Side-chain changes in a nanobody designed against a bacterial ribonuclease P protein

The target was the protein component of bacterial ribonuclease P.

Target sequence: MAGTGRFTKSDKLLSRAQFDAVFARKQSVGDRRLTLFFAPNQAGQPRLGLVVSTAFGNAVKRNLFKRRLREIFRRHRALLGAVDVIAMPARHGEARSAGHAELEQSWLALCVKASARGSN

Starting nanobody, numbered sequentially like the target: EVQLVESGGGLVQPGGSLRLSCAASGFTFSSYLMSWVRQAPGKGLEWVSYISSSSGTKNYADSVKGRFTISRDNSKNTLYLQMNSLRAEDTASYYCARFGNLPFSKSVWGQGTLVTVSS

Structure prediction before any mutation:
Amino acid sequence: MAGTGRFTKSDKLLSRAQFDAVFARKQSVGDRRLTLFFAPNQAGQPRLGLVVSTAFGNAVKRNLFKRRLREIFRRHRALLGAVDVIAMPARHGEARSAGHAELEQSWLALCVKASARGSN
Amino acid sequence: EVQLVESGGGLVQPGGSLRLSCAASGFTFSSYLMSWVRQAPGKGLEWVSYISSSSGTKNYADSVKGRFTISRDNSKNTLYLQMNSLRAEDTASYYCARFGNLPFSKSVWGQGTLVTVSS
């Protein structure tokens, strides 16, 4: 499967209800740059939601963060199962100064952290 | 029963090389993405690398890019990690893993193999 170059509607959380459902699961992992929230889904593939508040920065900075996270998600989607993931900048100032490589490192470290917490 | 068993760890001097193996059983190995994760003494888990089921996609942590190579042989149900130009900071227990549906289903982990890089 070689779908690494595309981010389509089927890859996104689109509605407020979908976001609310993920937050309601209260399953999160975080570091100094990034926080990820997880919920299982019935779509059979991973989906991404992005939440970036105006406190993070102006529209240009928020859209750059979102673009980087979409690229990271597309690249590493094979690591995820049938889950919805919401990504948010961490509250620390390190999220604002993090480049693509640092955000990617955080994404992967947080997936490892999440895997270590797996329920029986 | 699903099992992952690592081997190939040991003591090596800085600059040296080791090849780790992970023998998989109890599941259709060729259908799954596989990962290497390490844990240095007194530290948390650090993702090292993963490889897609077909070997079409390989990814590495920045700390190991250019030095480590992940591979697999689906006919032998075996995952590999070739580690070159080893450094003291590579000292860790190395685990192979099949990640589950994060964080909701149990991932399968091996018992680990210790790599010590010491002058």
């Amino acid at each position: 499967m070689a779908g690494t170059g595309r981010f389509t509607k089927s890859d996104k959380l689109l509605s407020r209800a979908q976001f609310d459902a993920v937050f309601a699961r209260k399953q999160s992992v975080g570091d100094r740059r990034l926080t990820l929230f997880f919920a299982p889904n019935q779509a059979g593939q991973p989906r991404l939601g992005l939440v970036v508040s105006t406190a993070f920065g102006n529209a240009v900075k928020r859209n750059l963060f979102k673009r980087r996270l979409r690229e990271i998600f597309r690249r590493h989607r094979a690591l995820l199962g049938a889950v919805d993931v919401i990504a948010m900048p961490a509250r620390h100032g390190e999220a604002r100064s993090a480049g693509h490589a640092e955000l990617e490192q955080s994404w992967l470290a947080l997936c490892v952290k999440a895997s270590a917490r797996g329920s029986n | 029963e699903v099992q992952l068993v690592e081997s190939g760890g040991g003591l090596v001097q800085p600059g040296g090389s080791l090849r780790l193996s992970c023998a998989a059983s109890g599941f259709t190995f060729s259908s799954y993405l596989m990962s290497w994760v390490r844990q240095a003494p007194g530290k948390g888990l650090e993702w090292v690398s993963y490889i897609s089921s077909s070997s079409g996609t390989k990814n590495y942590a920045d700390s190991v890019k250019g030095r480590f190579t992940i591979s697999r042989d689906n006919s032998k149900n075996t995952l590999y990690l070739q580690m070159n130009s080893l450094r003291a900071e590579d000292t860790a227990s190395y685990y192979c893993a099949r990640f589950g549906n994060l964080p909701f289903s149990k991932s399968v982990w091996g018992q680990g193999t210790l790599v010590t890089v010491s002058s």

All structures and effects on binding described here were computed, not measured.

The first variant combined Lys106Phe and Ser107Ala in the binder's CDR3. Lys106 had rested against the target's Asn120, and Ser107 had grazed Ser115. Set against the parent, the variant came out far behind in predicted affinity. It could not be placed on the target with confidence, so no contacts explained the loss, and the starting design remained the parent.

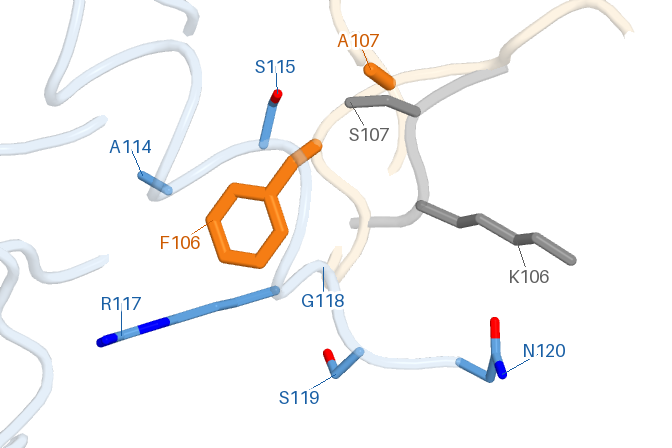
Lys106Phe and Ser107Ala overlaid on the parent's pose near target Ser115 and Asn120, with old side chains gray, new ones orange and target residues blue. Dashes in these pictures mark polar contacts in a single prediction; a bond that most other predictions lack is treated as absent in the text.

Tyr50Phe in CDR2 was tried with Phe99Met and Leu102Phe in CDR3. Tyr50 had hydrogen-bonded to the target's His76 and packed against Leu79, Phe99 had touched Leu79, Val112 and Ser115, and Leu102 had met Cys111 and Ser115. These changes produced much weaker predicted binding. No reliable pose emerged. Phenylalanine lacks tyrosine's hydroxyl, making the bond to His76 a possible casualty.

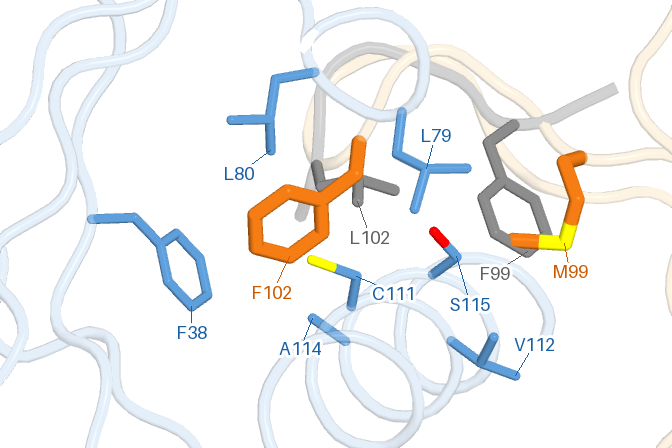
Leu102Phe and Phe99Met near target Phe38, Leu79, Cys111 and Val112.

Another variant paired Tyr50Phe with Asn59Pro. Both original CDR2 residues had contacted the target's His76, and Asn59 had also hydrogen-bonded to Arg75. Modelled binding strength seemed far lower than for the parent. The pose was again uncertain. Neither new side chain can form a hydrogen bond, and proline may also have strained the backbone.

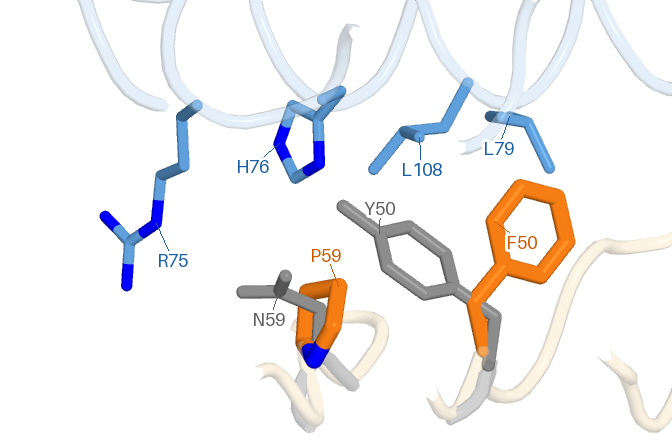
Tyr50Phe and Asn59Pro overlaid on the parent's pose beside target Arg75 and His76.

Asn101Tyr and Ser105Tyr altered CDR3 where Asn101 had lain against the target's Gly81 and Ser105 had brushed Gly118. Introduced into this binder, they were a predicted setback for binding. Tyr101 reached Leu80 as well as Gly81, but Tyr105 found no steady partner, and the binder's Phe104 lost the target's Val83. The added bulk may have disturbed the loop for little return.

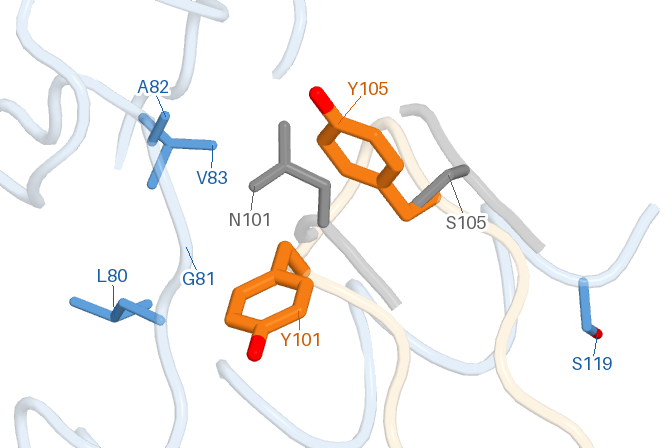
Asn101Tyr and Ser105Tyr near target Leu80, Gly81 and Val83.

Leu33Phe in CDR1 was combined with Tyr50Phe and Phe104Leu. Leu33 had packed against the target's Ala78 and Leu79, Tyr50 had bonded to His76, and Phe104 had covered Gln27, Phe38, Ala39, Pro40 and Val83. Were the binder to take on these changes, the expected result would be a large loss of binding. With no dependable pose, the missing hydroxyl, crowding at position 33 and the smaller side chain at 104 were all possible causes.

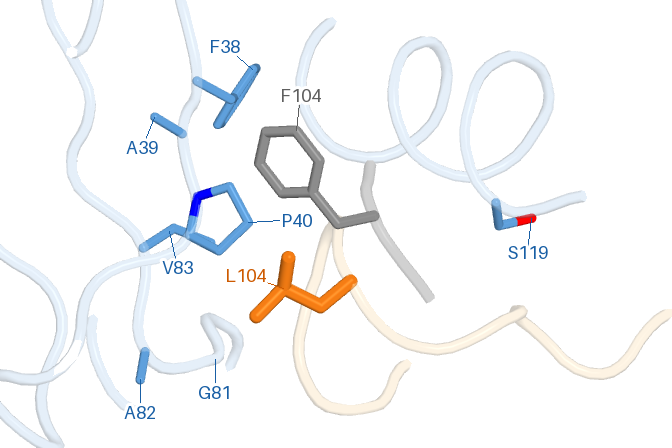
Phe104Leu near target Phe38, Ala39, Pro40 and Val83.

The next changes were Asn101Lys, at the contact with the target's Gly81, and Phe104Tyr, at the strand bearing Phe38 to Pro40. The computed verdict was stabilizing for binding, and this variant became the parent. Lys101 hydrogen-bonded to the backbone of the target's Ala78 and packed against Leu80 and Gly81, while Tyr104 bonded to the backbone of Ala39. The pose shifted, trading framework contacts with the target's Val112 for hydrogen bonds from binder Trp47 and Tyr60 to target Gln105 and Arg75, respectively. The added polar anchors probably helped, though neither change could be credited alone.

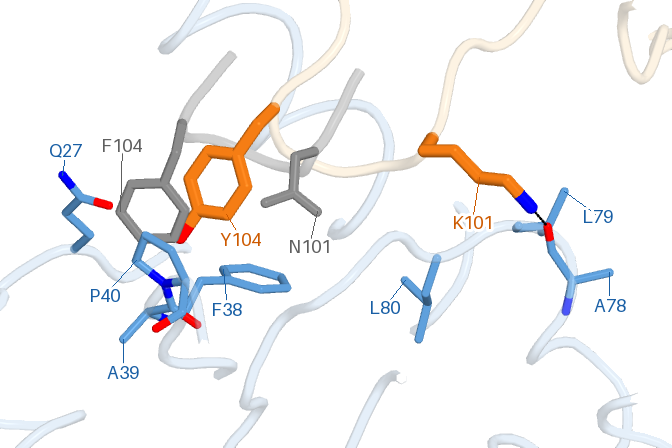
Phe104Tyr and Asn101Lys with target Ala39, Pro40, Ala78 and Leu80.

Asn59Arg was then tried with Leu102Phe. Asn59 had bonded to the target's Arg75, while Leu102 had packed against Leu79 and Cys111 and made backbone hydrogen bonds with Leu79 and Gly81. In predicted affinity, the variant came out behind its parent. Phe102 reached the target's Phe38, Val83, Ala114 and Ser115 but kept only the Gly81 bond. Arg59 set a positive charge beside the target's Arg75, where repulsion plausibly replaced a hydrogen bond.

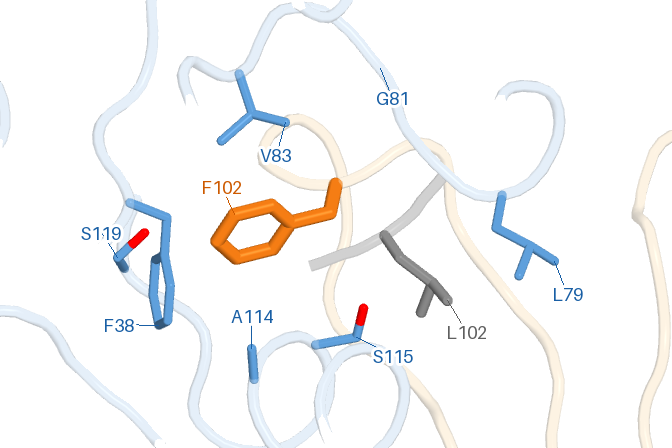
Leu102Phe among target Phe38, Gly81, Val83 and Ala114.

Phe99Ala and Pro103Val replaced CDR3 residues that had touched the target's Val112 and its Phe38, Val83 and Ala114, respectively. What they produced in the model was much weaker binding. Ala99 only grazed Leu79, Val103 kept just Val83, and the pose shifted. Lost hydrophobic bulk and the removal of proline's hold on the loop's shape may both have mattered.

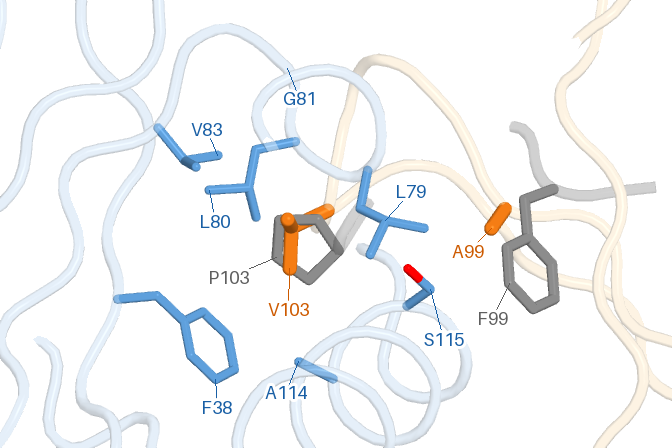
Pro103Val and Phe99Ala near target Phe38, Leu79 and Val83.

Phe99Met and Leu102Phe were revisited as a pair. In this parent, Phe99 had touched the target's Val112, and Leu102 had lain against Leu79 and Cys111. Predicted binding strength seemed higher than for the parent, and both changes were carried forward. Met99 spanned Leu79 and Val112. Phe102 nestled among the target's Val29, Phe38, Leu80 and Cys111, keeping both backbone bonds. Flexible methionine may have let the ring settle into this hydrophobic patch. The result cast suspicion on Tyr50Phe in the earlier triple change, although that had a different parent.

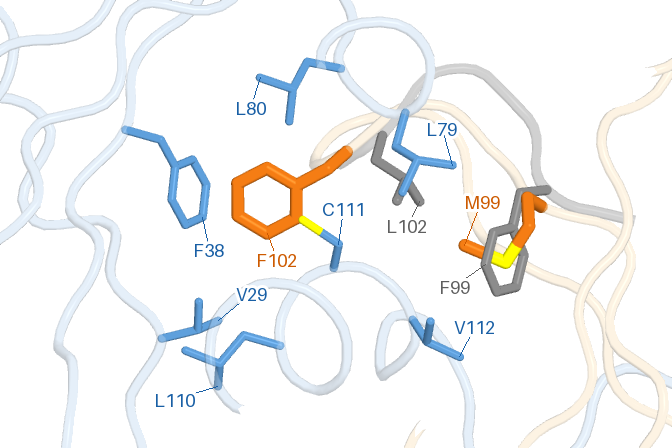
Leu102Phe and Phe99Met with target Val29, Phe38, Leu79, Cys111 and Val112.

Tyr50Phe was next combined with Lys101Arg and the reversion Phe102Leu. Tyr50 had bonded to the target's His76, Lys101 had rested on Leu80 and Gly81, and Phe102 had occupied the patch around Phe38. Together they were a severe predicted setback for binding. As with every variant carrying Tyr50Phe, no trustworthy pose was found. This implicated the hydroxyl, although that change was never tested alone.

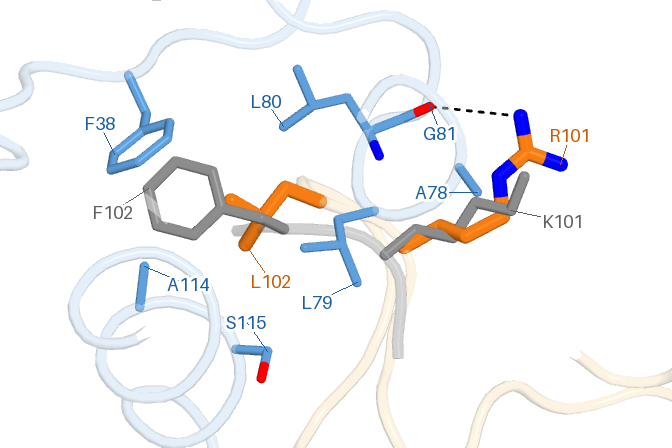
Phe102Leu and Lys101Arg near target Phe38, Leu80 and Gly81.

Met99Trp, Gly100Thr and Pro103Trp enlarged three CDR3 residues. Met99 had touched the target's Leu79 and Val112, Gly100 had brushed Leu79, and Pro103 had met Phe38 and Val83. Were the binder to adopt them, a large loss of binding would be expected. Both tryptophans made additional contacts, and Thr100 grazed the target's Ser115, but the binder's Phe102 lost Val29 and both backbone bonds. The extra bulk apparently pushed the loop out of its seat.

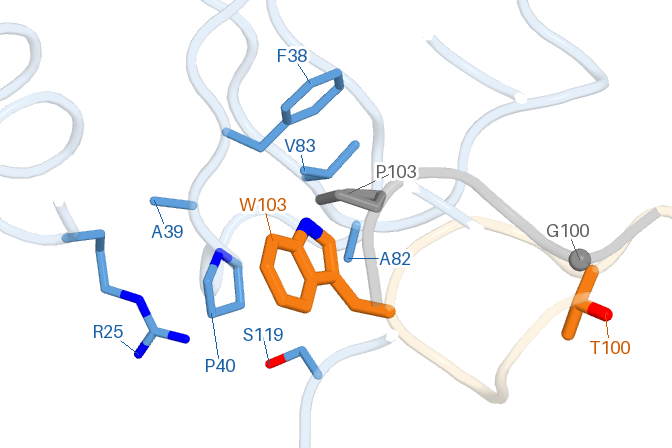
Pro103Trp and Gly100Thr, with the parent overlaid on the new pose, near target Phe38, Pro40 and Val83.

Tyr104Phe was paired with Ser107Ile. Tyr104 now hydrogen-bonded to the target's Gln27 and lay along Phe38 to Pro40, while Ser107 barely reached Ser115. The pair was computed to be destabilizing for binding. Ile107 gained packing against Val112 and Ser115 and a backbone bond to the latter, but Phe104 slid toward Gly81 to Val83, and the binder's Met99 and Phe102 each lost a contact. The hydroxyl had perhaps held the ring in place.

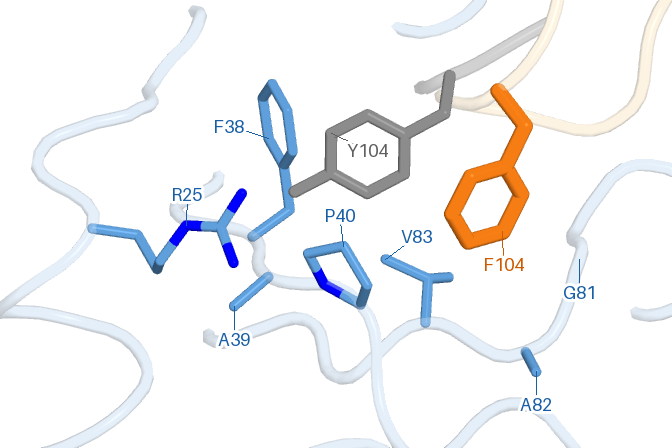
Tyr104Phe beside target Phe38, Pro40, Gly81 and Val83.

Asn59Ser and Pro103Leu replaced the binder's hydrogen-bond partner for the target's Arg75 and the proline lying against Phe38 and Val83. The variant's predicted affinity fell far behind the parent's. Leu103 added contacts with Ala39 and Pro40, but Ser59 merely brushed His76. Serine was probably too short to reach Arg75, and the loop may also have missed its proline.

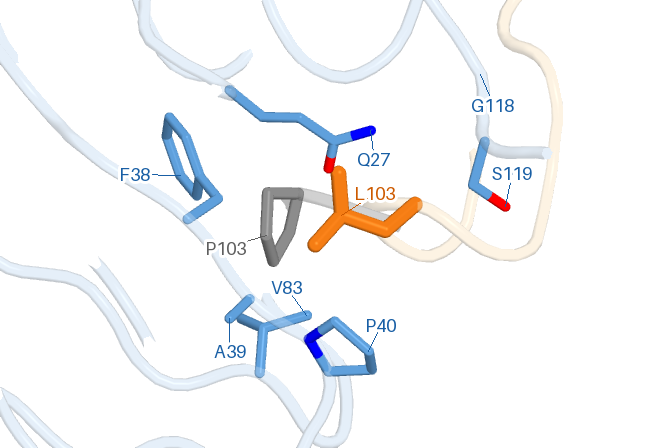
Pro103Leu, with the parent overlaid on the new pose, near target Phe38, Ala39, Pro40 and Val83.

Ser54Asn in CDR2 accompanied Ser105Gln and Ser107Asn in CDR3. Of the three serines, only Ser107 had touched the target, lightly, at Ser115. These changes produced tighter predicted binding, and the variant became the parent. Asn107 hydrogen-bonded to the backbone of the target's Val112 and packed against Ser115, whereas Gln105 only grazed Ser115 and Asn54 had no steady partner. The new bond was the likeliest explanation, though it was not isolated.

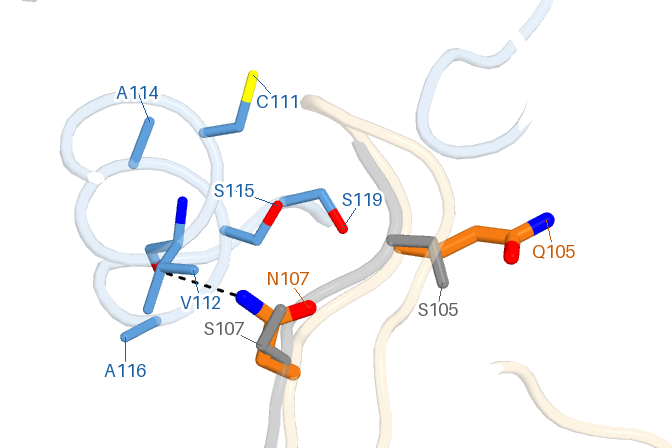
Ser107Asn and Ser105Gln near target Val112 and Ser115.

Asn59Asp and Asn107Arg put charges in place of the amides bonded to the target's Arg75 and Val112. Modelled binding strength seemed far lower than for the parent. Asp59 formed a salt bridge with Arg75 but also lay near the target's negatively charged Glu104, and Arg107 bonded to Ser115 and the backbone of Cys111. Repulsion and the cost of burying charges may have outweighed these bonds, but the contacts did not readily explain so large a loss.

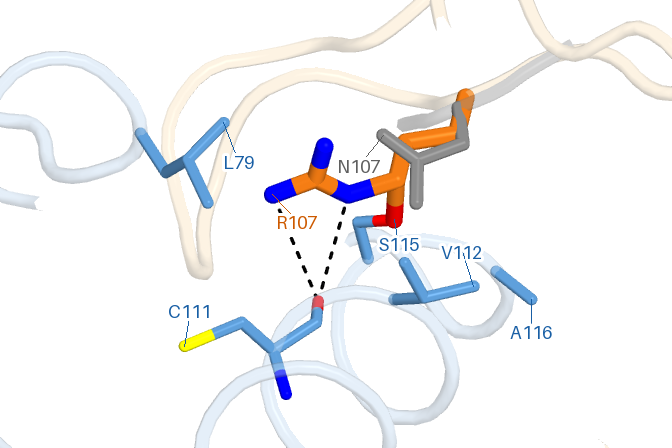
Asn107Arg beside target Cys111, Val112 and Ser115.

Gly100Lys was tried with Phe102Ser. Gly100 had grazed the target's Leu79, while Phe102 had packed against Val29, Phe38, Leu80, Cys111 and Ala114. In this binder, the pair was predicted to be a major setback. The pose shifted, Lys100 met the target's Ser115, and Ser102 kept only a faint touch on Gly81, without either backbone bond. Emptying the hydrophobic patch was a likely cause, perhaps compounded by the loss of glycine's flexibility.

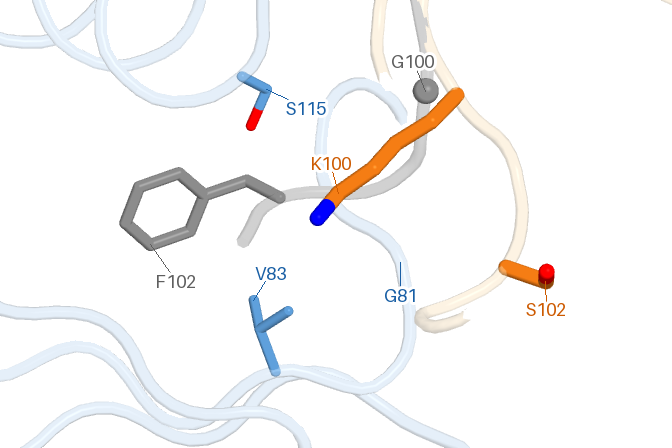
Phe102Ser and Gly100Lys, with the parent overlaid on the new pose, near target Gly81, Val83 and Ser115.

The best design therefore carried Ser54Asn, Phe99Met, Asn101Lys, Leu102Phe, Phe104Tyr, Ser105Gln and Ser107Asn. It was predicted to bind far better than the starting nanobody, with a confidently modelled interface.

Final sequence: EVQLVESGGGLVQPGGSLRLSCAASGFTFSSYLMSWVRQAPGKGLEWVSYISSNSGTKNYADSVKGRFTISRDNSKNTLYLQMNSLRAEDTASYYCARMGKFPYQKNVWGQGTLVTVSS

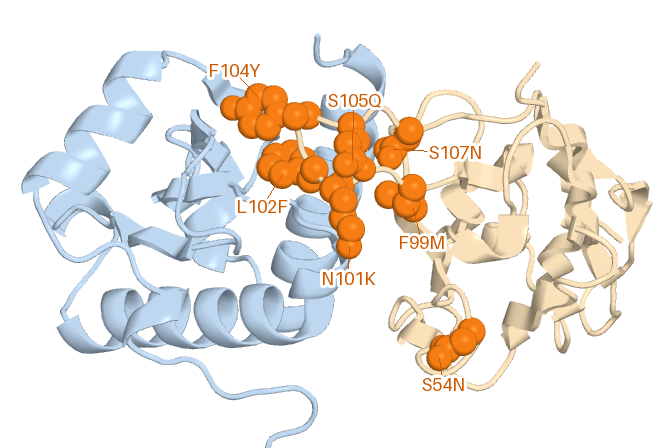
The final complex, with the target pale blue, the binder pale orange and side chains that differ from the start as orange spheres.

Against this target, the predictions favored a hydrophobic CDR3 center edged by hydrogen bonds, although every preference was inferred from combined changes. At the center, the binder's Met99 lay on the target's Leu79 and Val112, Pro103 on Phe38 and Val83, and Phe102 between Val29, Phe38, Leu80 and Cys111, with backbone bonds to Leu79 and Gly81. Around them, the favored binder residues paired with the target as follows: Lys101 with the Ala78 backbone, Tyr104 with Gln27, Asn107 with the Val112 backbone, Tyr50 with His76, and neutral Asn59 with Arg75. The predictions disfavored variants that removed either tyrosine hydroxyl, charged or shortened position 59, replaced Gly100 or Pro103, made position 99 very small or very large, or put a small polar residue at 102. Additional contacts did not pay when the loop's existing anchors were lost.